The starting design is an antibody Fv directed at ferrous iron transport protein A from Oscillatoriales.

Target sequence: MNTNTYLRNLAVGCRGRVVGYEMVSGGYTGRLISMGLTPGTEFTLTRHMPLGGCVEIEVQGCNLSLRKHEADALCIEEVDEESTDIEFYN

Starting design: VH: QVQLVQSGAEVKKPGSSVKVSCKASGGIVSNMIISWVRQAPGQGLEWMGWIRLKYGTANYAQKFQGRVIITADESSNTAYMELNSLKSEDTAVYYCAKMVLVRGRDPNGTNVTLPGIWGQGTMVTVSS VL: DIVLTQTPLSLPVSLGDQASISCRSSQSLLLSDGKSELHWYLQKPGQSPKLLIYKASNRASGVPDRFSGSGSGTDFTLKISRVEAEDLGVYFCSQYLSVSSYTFGAGTKLELK

All structures and binding outcomes here come from computational prediction, not measurement. Residues are numbered sequentially along each chain.

The long heavy-chain CDR-H3 pairs backbone to backbone with the target's acidic C-terminal stretch at Asp85 and Glu87, and also reaches its Arg8, Asn9 and Val12. Heavy-chain CDR-H1 and CDR-H2 gather around target Arg15 and Asp80, while the light chain lies along target Thr46 to Leu51. Each mutant is compared with its parent, the best design so far.

How does heavy-chain asparagine 31 to lysine fare against the starting design?

Result: It is predicted to fare better and becomes the parent. In CDR-H1, Asn31 hydrogen-bonds to the backbone of target Asp80, whereas Lys31 only grazes target Glu82. The contacts do not explain the gain, though a positive charge may suit this acidic region.

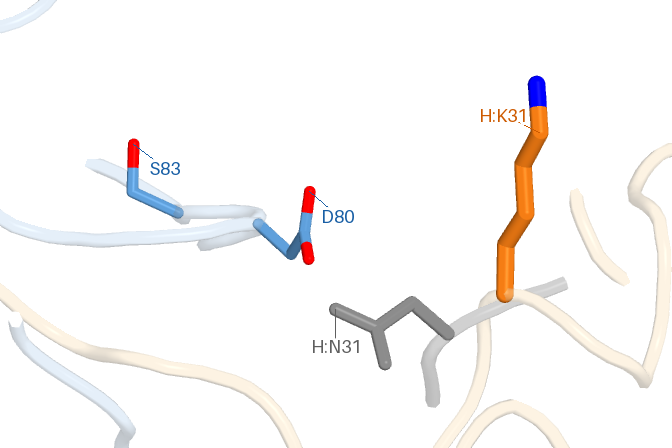
Heavy-chain asparagine 31 (gray) to lysine (orange), with target Asp80 and Ser83 (blue). These views use one predicted model apiece and draw its polar contacts as dashes; some don't hold up in repeat predictions, and the text doesn't count them.

What effect do heavy-chain valine 100 to proline and light-chain leucine 30 to glutamate have on predicted affinity?

Result: A strongly negative one. In CDR-H3, a faint contact with target Thr84 gives way to proline resting on target Ile86. In CDR-L1, glutamate keeps the backbone bond to target Leu51 but loses leucine's packing there. Either a constrained loop or the lost hydrophobic contact could be responsible.

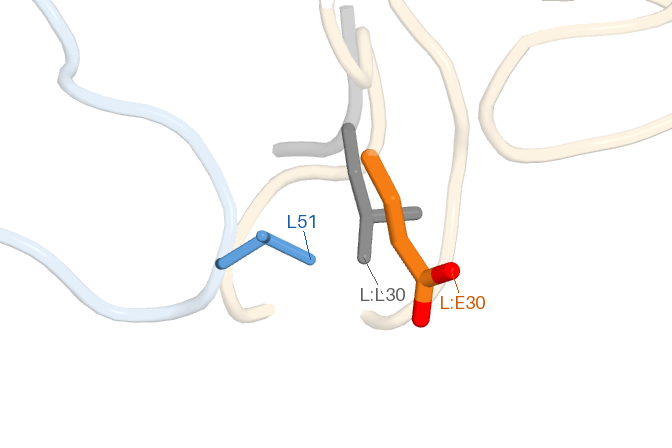
Light-chain leucine 30 to glutamate, with target Leu51.

Do heavy-chain asparagine 111 to tyrosine and light-chain alanine 60 to tyrosine raise binding?

Result: They don't; predicted binding falls. In CDR-H3, Tyr111 reaches target Asn4 but gives up asparagine's side-chain hydrogen bond to the target's Asn9 backbone and its contact with Ala11. Light-chain Tyr60, in CDR-L2, settles against target Glu87, apparently without compensating.

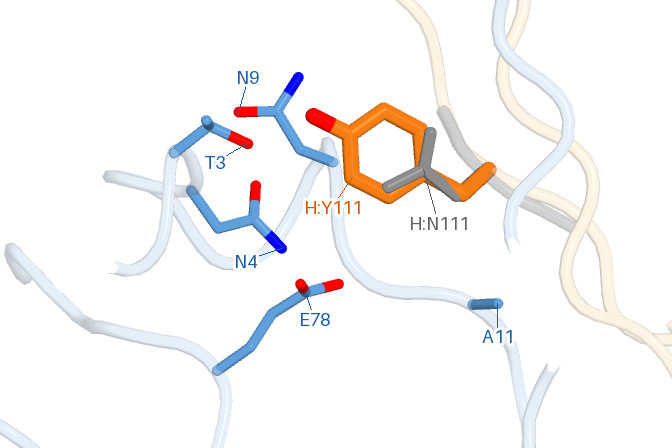
Heavy-chain asparagine 111 to tyrosine, with target Asn4, Asn9 and Ala11.

Is the binder worse after heavy-chain tyrosine 55 to phenylalanine and arginine 103 to serine?

Result: Yes, it is expected to bind worse. Either ring at CDR-H2 position 55 lies against target Arg15. In CDR-H3, Ser103 makes a backbone bond with target Glu87 but loses arginine's salt bridge to target Glu78, which seems the likelier cost.

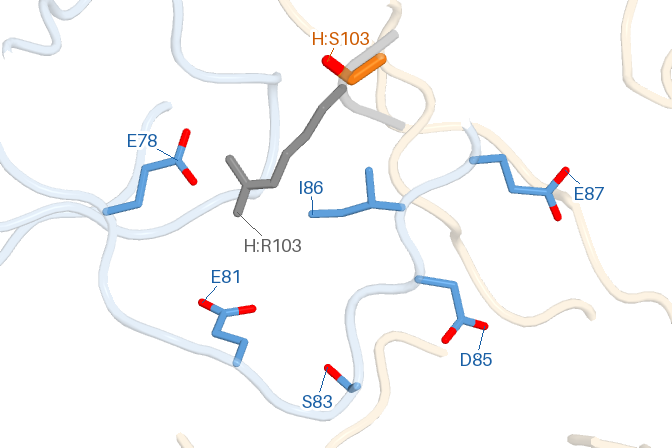
Heavy-chain arginine 103 to serine, with target Glu78 and Glu87.

How does heavy-chain arginine 52 to phenylalanine, with light-chain leucine 97 to proline, compare with the parent?

Result: It is predicted to fare far worse. In the parent, heavy-chain Arg52 bonds to the backbone of target Gly13, and light-chain Leu97, in CDR-L3, pairs backbones with target His48. Proline has no amide hydrogen and might disrupt that pairing, but the mutant cannot be placed reliably, so its contacts are unknown.

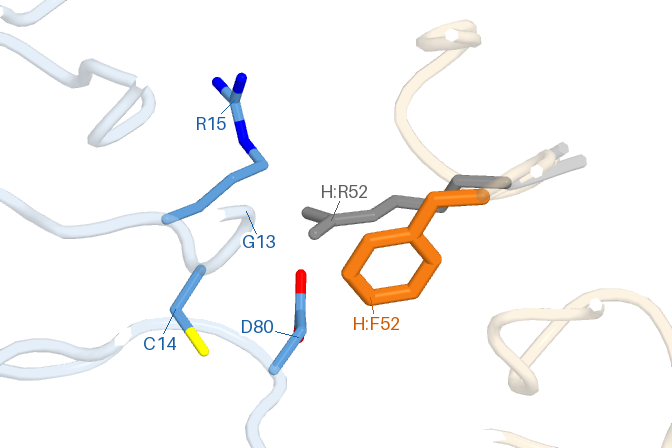
Heavy-chain arginine 52 to phenylalanine, laid onto the parent's pose, with target Gly13, Arg15 and Asp80.

Is the effect of heavy-chain leucine 101 to threonine positive, negative or null?

Result: About null in the prediction, so the parent stays. In CDR-H3, leucine rests on target Ser83 and shares a backbone bond with Thr84, while threonine only brushes the surface. Those contacts appear dispensable.

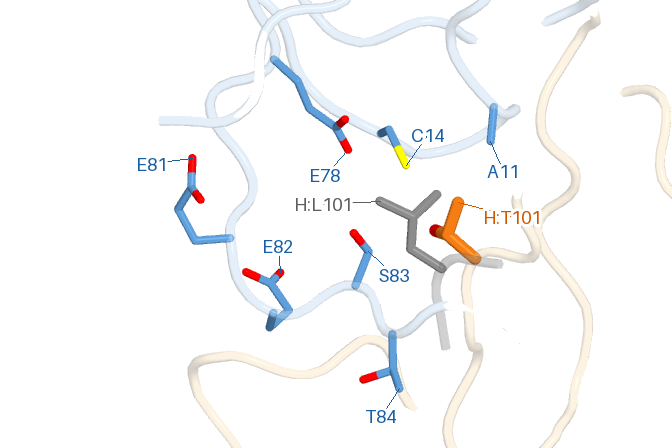
Heavy-chain leucine 101 to threonine, with target Ala11, Ser83 and Thr84.

Do heavy-chain glycine 104 to glutamine and asparagine 111 to phenylalanine strengthen binding?

Result: They don't; modelled binding weakens. Gln104 skims target Phe88, where glycine has no lasting contact. Phe111 keeps the backbone pairing with target Asn9 and leans on it, but a ring cannot replace asparagine's side-chain hydrogen bond, which may explain the decline.

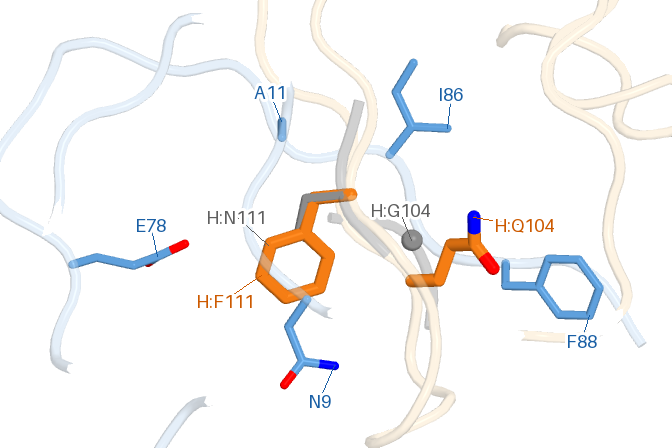
Heavy-chain glycine 104 to glutamine and asparagine 111 to phenylalanine, with target Asn9, Ala11 and Phe88.

Is the binder worse after heavy-chain glycine 109 to serine and threonine 113 to arginine?

Result: No, it is predicted to bind better, and both mutations carry forward. These CDR-H3 positions keep their hydrogen bonds to target Asn9 and Val12, respectively. Elsewhere, heavy-chain Arg103 gains contacts along target Ile86 to Phe88 as heavy-chain Leu101 and Val102 lose some. The loop may sit more favorably, but neither mutation can be credited alone.

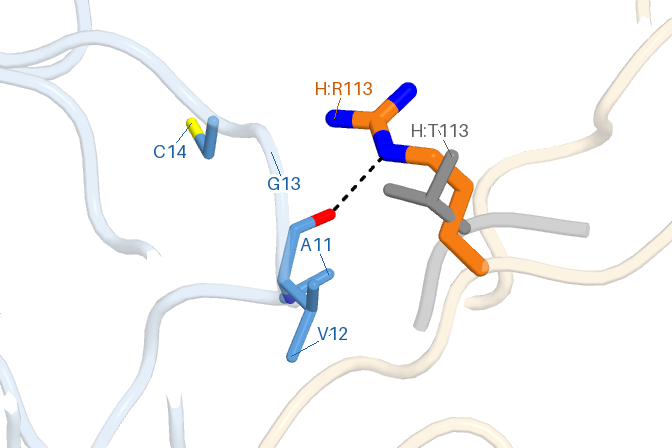
Heavy-chain threonine 113 to arginine, with target Ala11 through Cys14.

How does the mutant with heavy-chain leucine 101 to glutamine and asparagine 111 to methionine fare?

Result: Worse, by prediction. Gln101 sits against target Ala11, which leucine only grazes, and Met111 adds contact with target Leu10. This packing seemingly cannot offset losing the side-chain bond to target Asn9 and heavy-chain Arg103's hold on target Ile86 to Phe88.

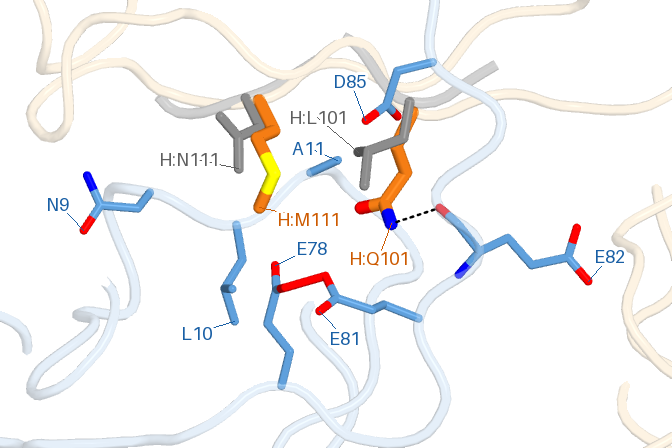
Heavy-chain leucine 101 to glutamine and asparagine 111 to methionine, with target Asn9, Leu10 and Ala11.

What is the effect of heavy-chain threonine 110 to serine on computed affinity?

Result: Strongly negative. This CDR-H3 threonine bonds to the backbone of target Arg8 and nestles against Arg8 and His48, whereas serine merely rests on target Asn9. The missing methyl group probably both supplies packing and orients the hydroxyl.

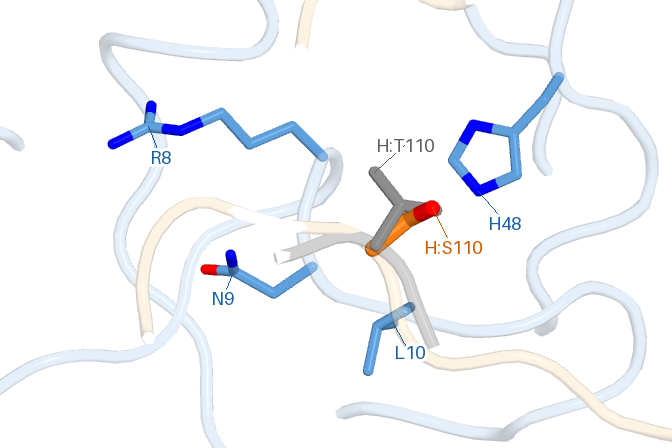
Heavy-chain threonine 110 to serine, with target Arg8, Asn9 and His48.

Do heavy-chain tyrosine 55 to aspartate and valine 100 to leucine raise binding?

Result: They do in the prediction, and this mutant becomes the parent. Asp55 trades tyrosine's packing against target Arg15 and Asp80 for a salt bridge to Arg15. Leu100 touches target Asp85 as valine does, and heavy-chain Leu101 gains backbone bonds there. The charge pair is a plausible cause, though it is not tested alone.

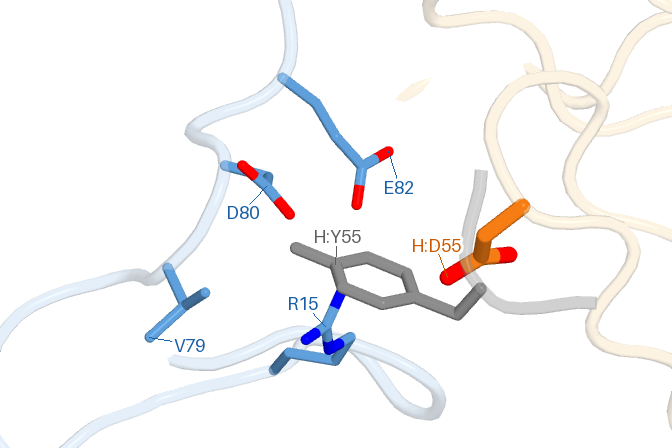
Heavy-chain tyrosine 55 to aspartate, with target Arg15 and Asp80.

Is the binder worse after heavy-chain arginine 103 to methionine and light-chain tyrosine 96 to phenylalanine?

Result: Yes, predicted binding is far worse. Heavy-chain Met103 loses the salt bridge to target Glu78 and hydrogen bonds to Glu82 and Thr84, and its backbone pairing slips one residue along the target strand. Light-chain Phe96, in CDR-L3, loosens the contact with target Val12. Arginine's charged tip may be what holds CDR-H3 in place.

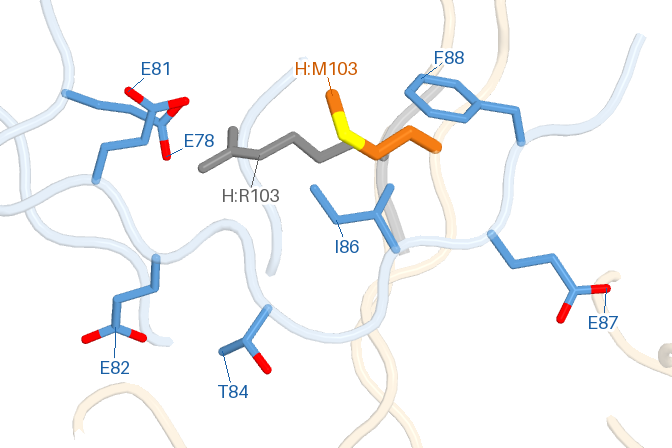
Heavy-chain arginine 103 to methionine, with target Glu78, Glu82, Thr84 and Phe88.

How do heavy-chain arginine 52 to glycine and aspartate 55 to histidine fare together?

Result: They are predicted to roughly match the parent, which is kept. Gly52 loses the bond to target Gly13 but removes a positive charge beside target Arg15. His55 replaces the salt bridge with packing against target Arg15 and Glu82. Reduced repulsion may balance the lost bonds.

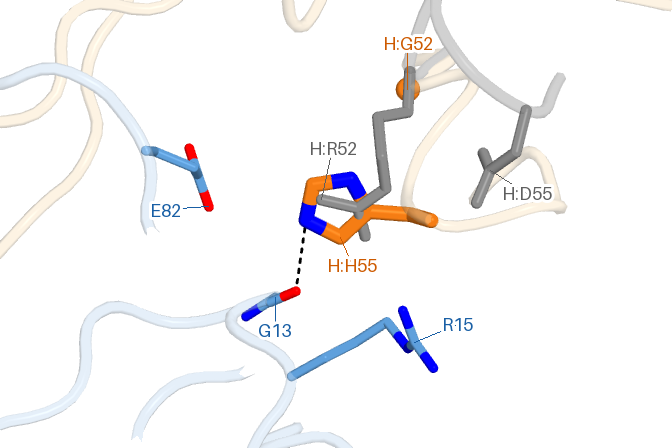
Heavy-chain arginine 52 to glycine and aspartate 55 to histidine, the parent laid onto the new pose, with target Gly13, Arg15 and Glu82.

Is the effect of heavy-chain isoleucine 33 to leucine and leucine 100 to serine positive, negative or null?

Result: Negative for predicted affinity. In CDR-H1, position 33 loses a faint contact with target Glu82. Ser100 meets target Phe88 instead of Asp85, and heavy-chain Leu101 loses its backbone bonds to that aspartate. New salt bridges elsewhere apparently do not make up for the shift.

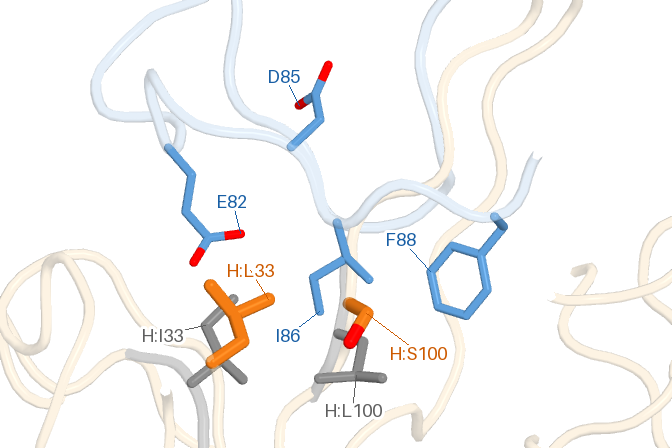
Heavy-chain isoleucine 33 to leucine and leucine 100 to serine, with target Glu82, Asp85 and Phe88.

Do heavy-chain asparagine 111 to tyrosine and light-chain tyrosine 54 to histidine raise binding?

Result: They don't; predicted binding drops sharply. Heavy-chain Tyr111 adds contacts at target Leu10 and Ala11 but again lacks the side-chain bond to Asn9. In the light-chain framework, His54 retains target Phe88 and loses Ile86. Both losses may contribute.

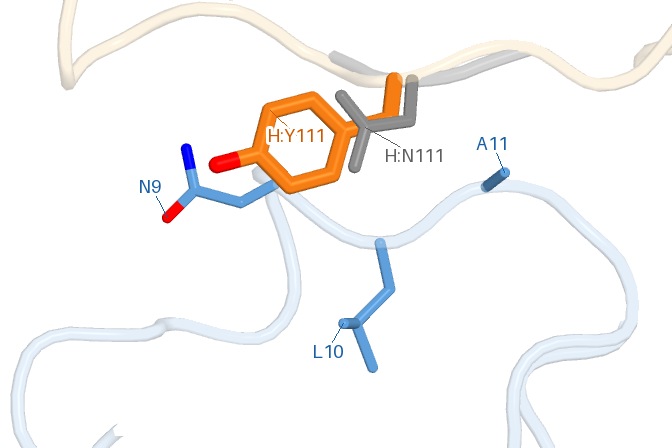
Heavy-chain asparagine 111 to tyrosine, with target Asn9, Leu10 and Ala11.

The best design overall is predicted to bind far better than the start, with a confidently modelled interface. It carries five heavy-chain mutations: asparagine 31 to lysine, tyrosine 55 to aspartate, valine 100 to leucine, glycine 109 to serine and threonine 113 to arginine.

Final design: VH: QVQLVQSGAEVKKPGSSVKVSCKASGGIVSKMIISWVRQAPGQGLEWMGWIRLKDGTANYAQKFQGRVIITADESSNTAYMELNSLKSEDTAVYYCAKMLLVRGRDPNSTNVRLPGIWGQGTMVTVSS VL: DIVLTQTPLSLPVSLGDQASISCRSSQSLLLSDGKSELHWYLQKPGQSPKLLIYKASNRASGVPDRFSGSGSGTDFTLKISRVEAEDLGVYFCSQYLSVSSYTFGAGTKLELK

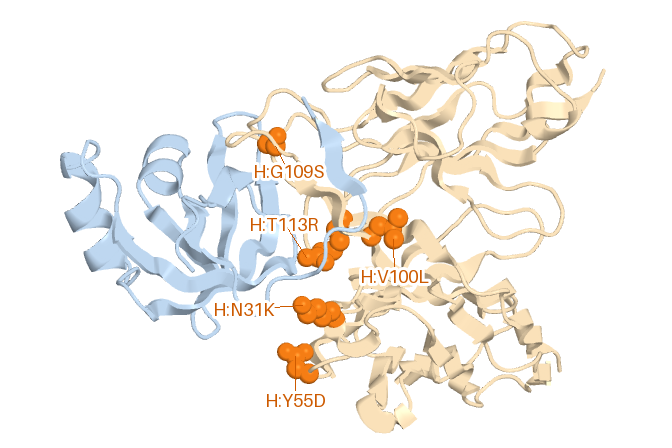
The final complex, with the target pale blue, the binder pale orange and side chains that differ from the start as orange spheres.

What does this target want from a binder? The predictions favor a CDR-H3 that pairs with the target's C-terminal strand and fits small polar side chains against its Arg8 and Asn9 backbone. The evidence is clearest for heavy-chain Thr110, where even serine is costly. Every mutant with a bulkier replacement for heavy-chain Asn111 also loses ground, though each carries a second mutation.

They also favor complementary charge: heavy-chain Arg103 against target Glu78, heavy-chain Lys31 and Arg113 near target Glu81 and Glu82, and heavy-chain Asp55 facing target Arg15, although heavy-chain Gly52 with His55 does about as well. Paired mutations suggest, less firmly, keeping leucine at heavy-chain 100 and light-chain 30 and tyrosine at light-chain 54 and 96, and avoiding a neutral residue at heavy-chain 103 or proline at heavy-chain 100 and light-chain 97.